# Mutations at a nanobody interface with a pentatricopeptide repeat protein

The target is a pentatricopeptide repeat-containing protein from Ceratopteris richardii.

Target sequence: MVDAGQVEKAFSVFEDGKKIYKDLMMSIMIDGLGRARKFEEAMNLLKEMKNRGIQPDVVVFNSLIARLCKGGEGEEALDLYQNMASYGCKPNRITRDILNTS

Starting nanobody, numbered sequentially along the chain: QVQLVESGGGVVQAGGSLRLSCAASGSLFGISNVAWYRQAPGNVRRLVAAISAGDGATNYEDSVRGRFTISRDNAENTVSLQMNSLKPEDTAIYYCNVRQRTSSSWRVKSSWGQGTQVTVSS

Co-folded model of the target and the binder:
Amino acid sequence: MVDAGQVEKAFSVFEDGKKIYKDLMMSIMIDGLGRARKFEEAMNLLKEMKNRGIQPDVVVFNSLIARLCKGGEGEEALDLYQNMASYGCKPNRITRDILNTS
Amino acid sequence: QVQLVESGGGVVQAGGSLRLSCAASGSLFGISNVAWYRQAPGNVRRLVAAISAGDGATNYEDSVRGRFTISRDNAENTVSLQMNSLKPEDTAIYYCNVRQRTSSSWRVKSSWGQGTQVTVSS
């Protein structure tokens, strides 16, 4: 017979996994919206992540910045780069390389 | 309508220093993201340095990091670029850029100065 305390512990681990999955799913959606050049929708979802206390990964920002640069929106890419700190995200060398080669 | 005036350009020997300034008509720098770009002949305009309106965070192109310093002067309503240890590769027209938010969640409106020439001779 499975102990009741072991069942509660297993459920808590499962719920933590669901939270991590939701964060990944939002990041995948933002990347997909950026590839589709739906930048208003991508930016709104990014803002929703912040409003929910979800800290986006630097990979999410690098993807969007690269898409903005490639699409001729270099000024919007720079603005997003400068605002990364407001999302709790620190730019890395890849971020700076994208801006310097665009 | 915002007008931007760059100043401080000129001719300098390699290893020398220059200080560029950007002043706006009106008090936009306290609430705006500001960047310096440069354009060498035959090349696209490239980011050099940026300073954020909010926390004042600075960002630099790798080739100028440690040599150039962007700063904001709230009292003078200007943004400056101190350029030290200048190299011939730094020769370019330098442009001040101010970005303002629009009604869109992601679009910005840029204002550009006319540019100031920096020439670094050996």

All structures and changes in binding are computational predictions, with nothing measured in the laboratory.

## The CDR loops and the target surface around Asp79

The nanobody mutation Ser110Arg is expected to hurt binding relative to the parent sequence, meaning the best design so far, here the starting one. Ser110 in CDR3 hydrogen bonds to target Glu75. Arginine could in principle pair with that carboxylate, but the mutant has no reliable binding pose, suggesting that the long side chain fits poorly.

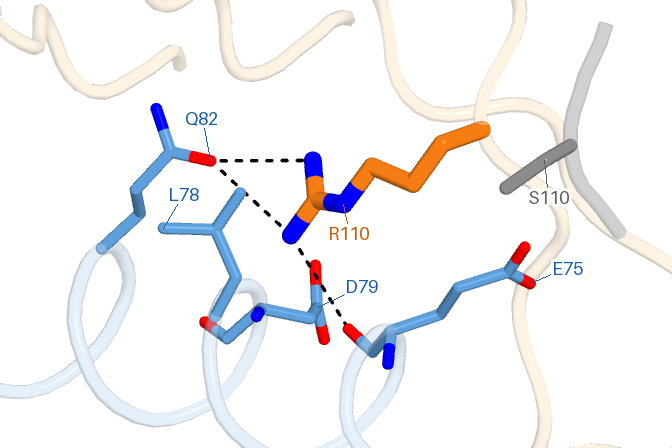
Ser110Arg is shown with the old side chain in gray, the new one in orange, and target Glu75, Leu78, Asp79 and Gln82 in blue. The close-ups each come from a single predicted structure, whose polar contacts are dashed; a bond that most other predictions lack is treated as absent in the text.

Ser52Tyr + Ser105Leu + Trp106Tyr is expected to hurt severely. In the parent sequence, Ser52 in CDR2 hydrogen bonds to the backbone of target Gln82, and Ser105 in CDR3 to target Asn44. The adjacent Trp106 rests against a target patch that includes Phe39, Met43 and Leu68. The mutant cannot be placed reliably. Removing the serine hydroxyls or shrinking the ring on this partly hydrophobic patch could be responsible.

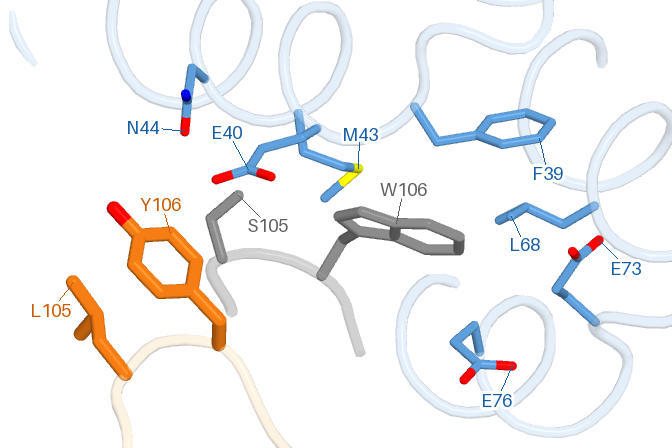
Trp106Tyr and Ser105Leu are overlaid on the earlier pose beside target Phe39, Met43, Asn44 and Leu68.

Ala35Val, in CDR1, is predicted to make little difference. Alanine only grazes target Leu78, and valine is similarly marginal against target Gln82, so the added bulk appears to contribute little packing. Binder Val108 gains a backbone hydrogen bond to target Glu76, but the mutation is not kept.

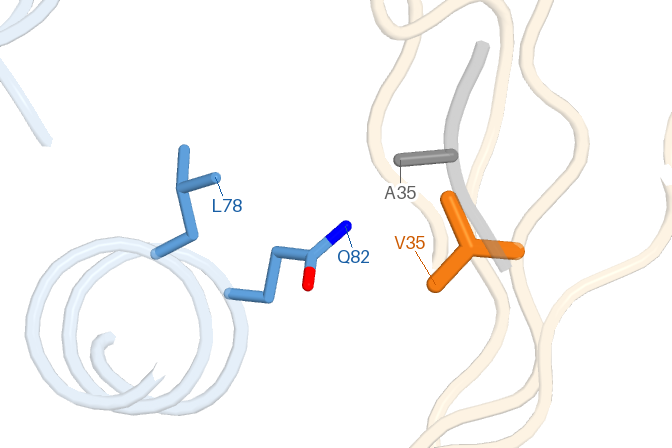
Ala35Val is shown with target Leu78 and Gln82.

For Asn33Val + Asn59His + Ser105Tyr, the expected harm is large. Asn33 in CDR1 hydrogen bonds to target Asp79 and lies against Gln82, while Asn59 in CDR2 both hydrogen bonds to and leans on target Tyr81. Valine's side chain cannot hydrogen bond, and the larger residues at 59 and 105 may disturb the bonds to target Tyr81 and Asn44. No dependable pose emerges to distinguish these possibilities.

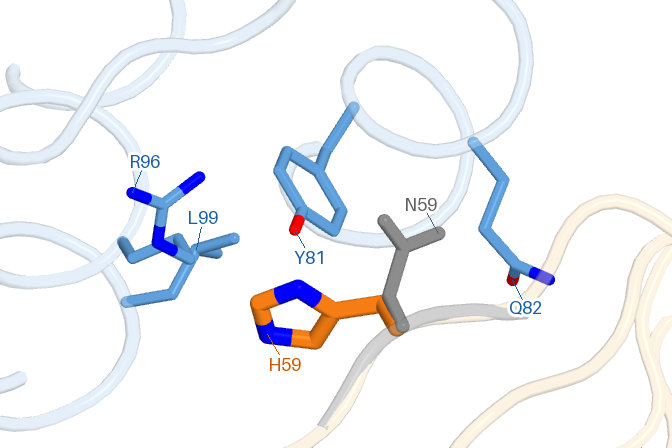
Asn59His is overlaid on the earlier pose near target Tyr81, Gln82 and Arg96.

Asn33Lys alone is expected to hurt greatly, and it leaves the binding mode uncertain. Although lysine complements the charge of target Asp79, it may be too long for the space that asparagine occupies between that residue and Gln82.

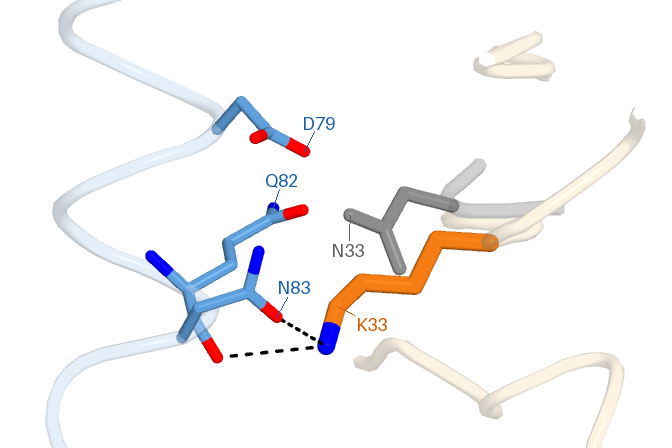
Asn33Lys is shown with target Asp79, Gln82 and Asn83.

Combining Ser52Val + Arg99Lys + Ser110Pro is also expected to hurt badly. Arg99 in CDR3 forms a salt bridge with target Asp79, hydrogen bonds to Gln82 and runs along Glu75 and Leu78. Lysine keeps the charge with less hydrogen-bonding capacity, while valine and proline remove the hydroxyls at 52 and 110. The mutant has no settled pose, and no single mutation can be blamed.

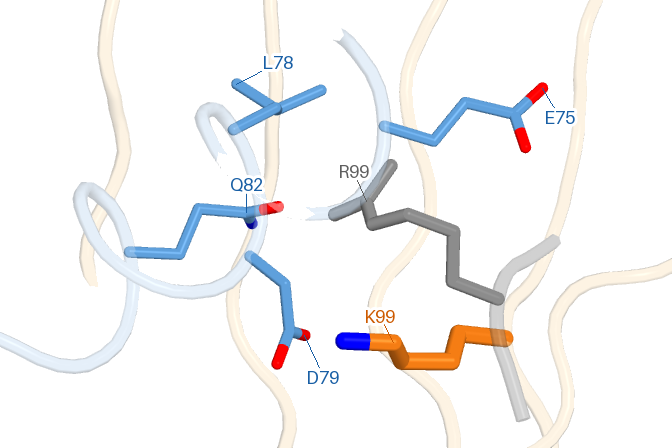
Arg99Lys is overlaid on the earlier pose with target Glu75, Leu78, Asp79 and Gln82.

Asn33Arg + Asp55Ser + Asn97Arg carries a large predicted penalty. Asp55 in CDR2 only brushes target Ala85, and Asn97 in CDR3 has no persistent partner. The mutant's placement is unresolved, but a long cation replacing the Asn33 bond to target Asp79 is a plausible cause, given the result for Asn33Lys.

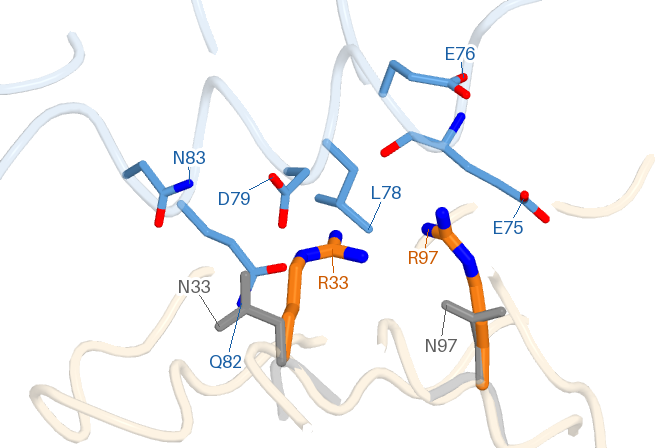
Asn33Arg and Asn97Arg are overlaid on the earlier pose near target Glu75, Asp79 and Gln82.

Asn97Lys is expected neither to help nor to hurt, and is not carried forward. The previously unengaged position gains a salt bridge with target Glu75, and further polar contacts form nearby. These gains may be offset as binder Tyr37 leaves target Leu78 and binder Ile51 loses its backbone hydrogen bond to target Gln82.

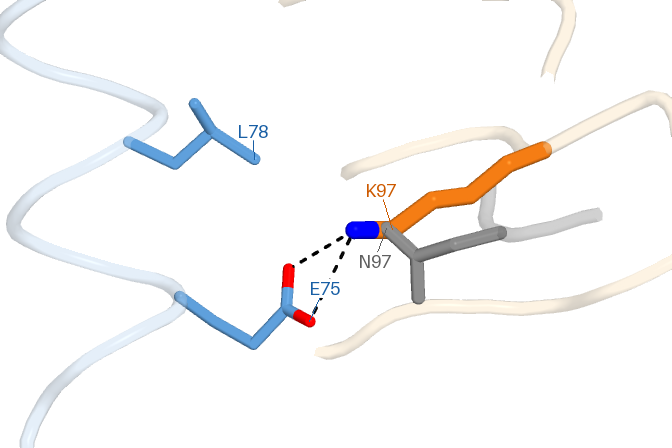
Asn97Lys is shown with target Glu75 and Leu78.

The mutant Asn59Gly + Asn97His + Ser110Arg is expected to suffer a steep loss of binding, and it yields no trustworthy complex. Glycine removes the side chain that engages target Tyr81, and histidine enters a position with no regular contact. Either may add to the harm that Ser110Arg causes alone.

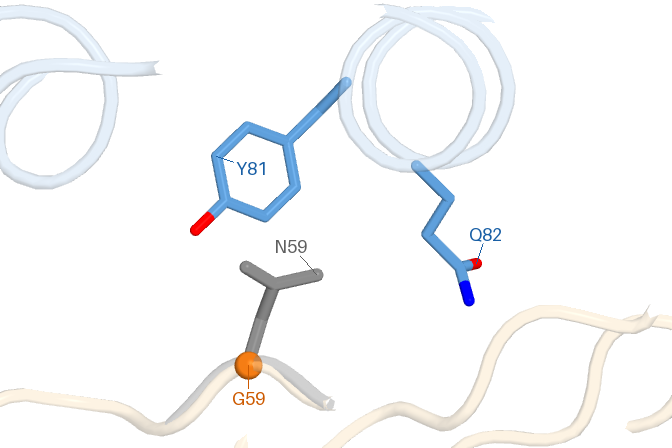
Asn59Gly is overlaid on the earlier pose beside target Tyr81 and Gln82.

Together, Asn33Ser + Trp106Pro + Val108Thr are expected to hurt severely. Serine shortens the side chain that reaches target Asp79, and threonine adds polarity where Val108 in CDR3 meets target Glu75, Glu76 and Asp79. Proline removes the indole from target Phe39 and Met43 and constrains the loop. That could explain the lack of a defined pose, although it is not tested alone.

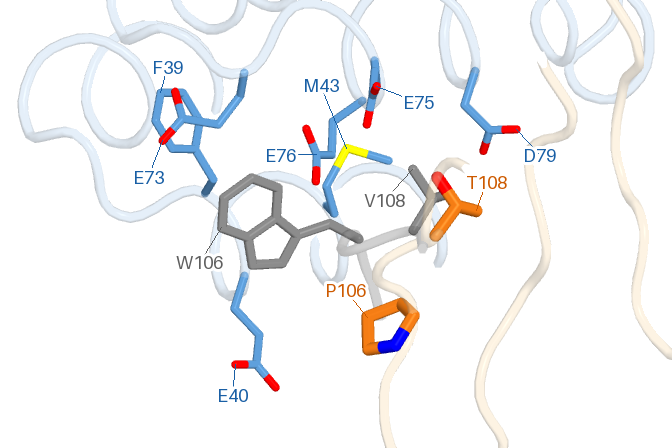
Trp106Pro and Val108Thr are overlaid on the earlier pose with target Phe39, Met43, Glu76 and Asp79.

With Asn33Val + Ser52Met + Val108Ile, the expected harm is again large, and the mutant's contacts cannot be assigned. Hydrophobic side chains replace the hydrogen-bond partners of target Asp79 and the Gln82 backbone, while isoleucine adds bulk against target Glu75 and Glu76. So much nonpolar surface may suit this polar helix poorly.

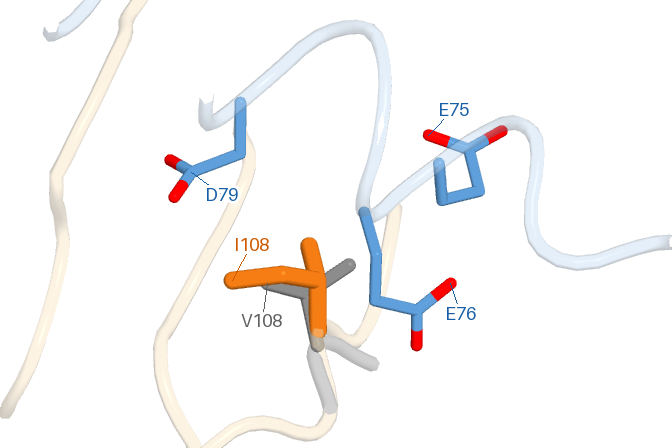
Val108Ile is shown with target Glu75, Glu76 and Asp79.

## CDR2, CDR3 and the target helix from Glu75 to Ser86

Ser52Val alone is expected to help, and this mutant becomes the parent sequence. The hydrogen bond to the target Gln82 backbone gives way to packing against Asn83. Binder Asp55 gains a hydrogen bond to target Ser86, binder Arg99 moves its salt bridge from target Asp79 to Glu75, and binder Arg101 pairs with Asp79 instead. Binder Tyr37 and Ile51 lose their contacts with target Leu78 and Gln82. The benefit may reflect this wider resettling as much as the valine's own contact.

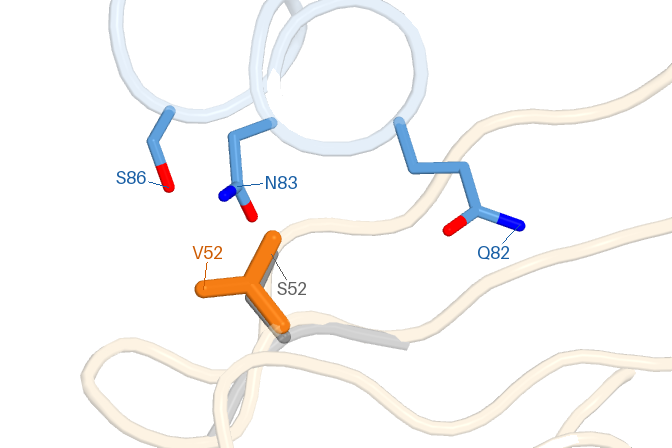
Ser52Val is shown near target Gln82, Asn83 and Ser86, with the earlier binder overlaid on the mutant's pose.

In this background, Arg99Met is expected to hurt greatly. Methionine could preserve arginine's packing against target Leu78 and Asp79, but not its salt bridge with Glu75 or its hydrogen bond to Gln82. No reliable pose remains, suggesting that this parent sequence depends on those polar contacts.

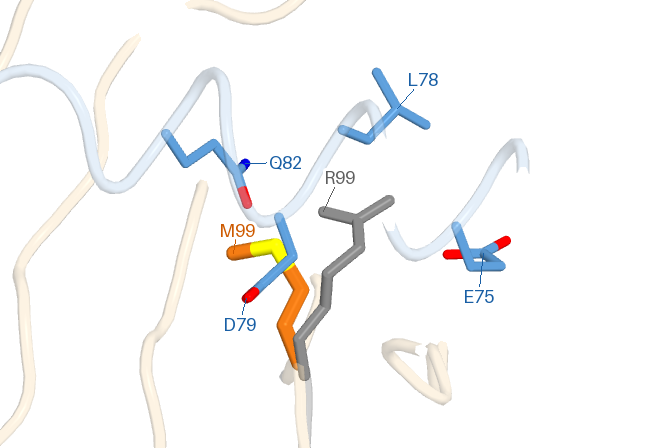
Arg99Met is overlaid on the earlier pose with target Glu75, Leu78, Asp79 and Gln82.

Asn33Ser + Gly54Glu + Val108His is expected to help, and all three mutations are kept. Ser33 retains a hydrogen bond to target Gln82 but gives up the one to Asp79. In CDR2, where glycine had no stable contact, Glu54 forms a salt bridge with target Lys50. His108 preserves valine's backbone bond to target Glu76 and adds side-chain hydrogen bonds to Glu76 and Asp79. Elsewhere, binder Asn97 replaces Arg99 in bonding to target Gln82, and binder Arg101 and Arg107 lose salt bridges. Better matching of the target's charged groups is a plausible explanation, but the individual contributions are unknown.

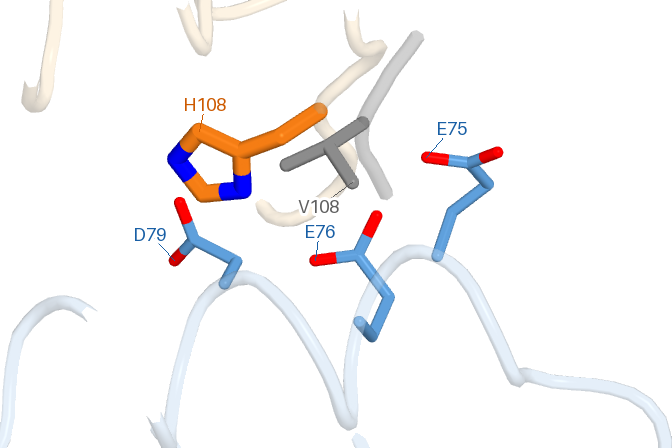
Val108His is shown with target Glu75, Glu76 and Asp79.

Val52Ala is expected to help further and joins the parent sequence. Valine sits against target Asn83 and Ser86, whereas alanine scarcely reaches them, and binder Asn59 gains contact with target Ala85. The reduced local packing does not explain the benefit, though a smaller side chain may let CDR2 settle more easily.

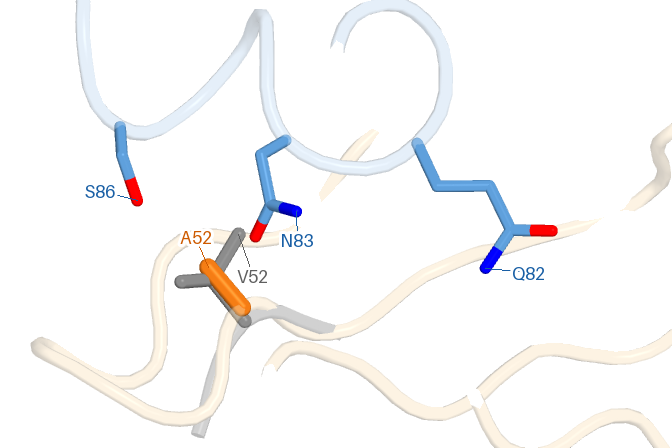
Val52Ala is shown with target Gln82, Asn83 and Ser86.

## CDR3 and neighboring loops at the acidic patch

Ser104Asp is predicted to be neutral and is not retained. Neither residue makes lasting contact with the target from this CDR3 position, so the added charge has no evident partner. Binder Arg99 loses its packing against target Leu78 without apparent cost.

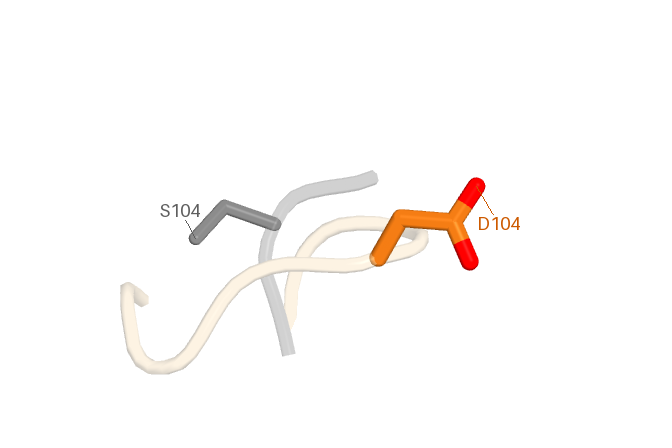
Ser104Asp is shown with no target residue close enough to be drawn.

Ser33Asn + Val34Ala + His108Val is expected to hurt. Position 33 switches its hydrogen bond from target Gln82 to Asp79, and Ala34 in CDR1 just grazes target Gln82, where valine had no regular contact. Val108 keeps the backbone bond to target Glu76 but cannot make histidine's side-chain bond. Binder Asn97 also loses its bond to target Gln82. These losses may outweigh new contacts elsewhere, such as that between framework Arg46 and target Asn100.

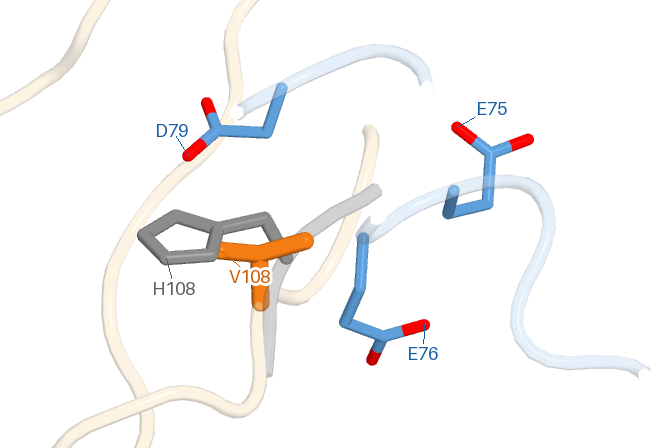
His108Val is shown with target Glu75, Glu76 and Asp79.

For Arg99Tyr, the prediction is a large loss of binding. In the current parent sequence, arginine forms salt bridges with target Glu75 and Asp79 and lies along Leu78 and Gln82. The mutant cannot be positioned with confidence, perhaps because tyrosine both removes the charge and puts a rigid ring where a flexible chain fits.

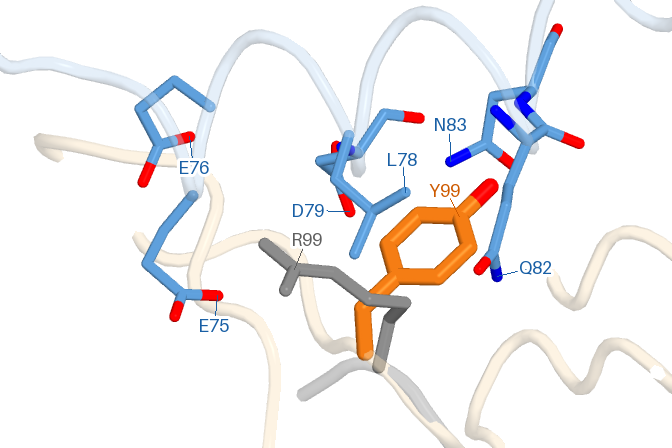
Arg99Tyr is overlaid on the earlier pose near target Glu75, Leu78, Asp79 and Gln82.

Val34Met + Thr58Pro + Arg99Met is expected to help, and the mutant becomes the parent sequence. Met99 gives up arginine's salt bridges but stays against target Leu78 and Asp79, while binder Ser110 gains side-chain and backbone hydrogen bonds to target Glu75. Met34, like valine, has no consistent target contact, and Pro58 in CDR2, like threonine, only skims target Ala85. The contacts do not explain why Met99 is tolerated here after being harmful alone. Met34 and Pro58 may reshape the loops, or the mutations retained in between may reduce the need for arginine.

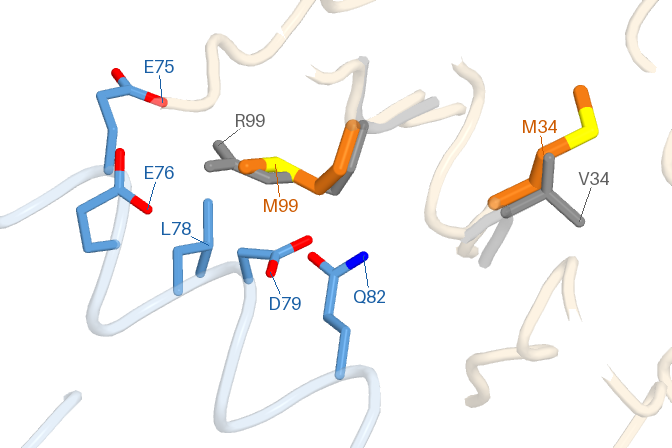
Arg99Met and Val34Met are shown with target Glu75, Leu78, Asp79 and Gln82.

## The whole interface

The best design carries Asn33Ser + Val34Met + Ser52Ala + Gly54Glu + Thr58Pro + Arg99Met + Val108His and is predicted to bind far better than the starting nanobody.

Final sequence: QVQLVESGGGVVQAGGSLRLSCAASGSLFGISSMAWYRQAPGNVRRLVAAIAAEDGAPNYEDSVRGRFTISRDNAENTVSLQMNSLKPEDTAIYYCNVMQRTSSSWRHKSSWGQGTQVTVSS

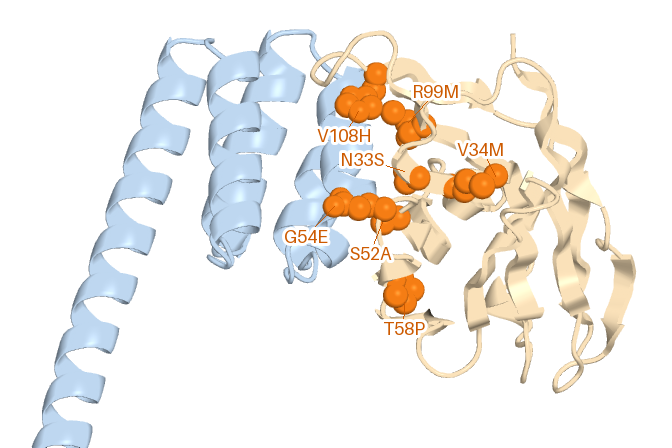
The final complex is shown with the target in pale blue, the binder in pale orange, and side chains that differ from the start as orange spheres.

The predictions favor a binder that lines the target helix from Glu75 to Ser86 with hydrogen-bonding groups. Binder His108 and Ser110 meet the acidic Glu75, Glu76 and Asp79 of the target, while binder Ser33, Tyr37 and Asn97 converge on target Gln82. A large aromatic residue, binder Trp106, covers target Phe39 and Met43, and its replacements, tested only in combinations, all fare poorly. Charge pairs flank the helix, joining binder Glu54 to target Lys50, binder Asp62 to target Lys90 and Arg96, and binder Arg107 to target Glu73.

At binder position 52, the predictions prefer a small nonpolar residue, with alanine ahead of valine and valine ahead of serine. At 99 they favor a long, flexible side chain over target Leu78 and Asp79, either arginine or, in a suitable background, methionine. They disfavor tyrosine at 99 and long cations at 33 or 110, even though both of those positions lie beside acidic target residues.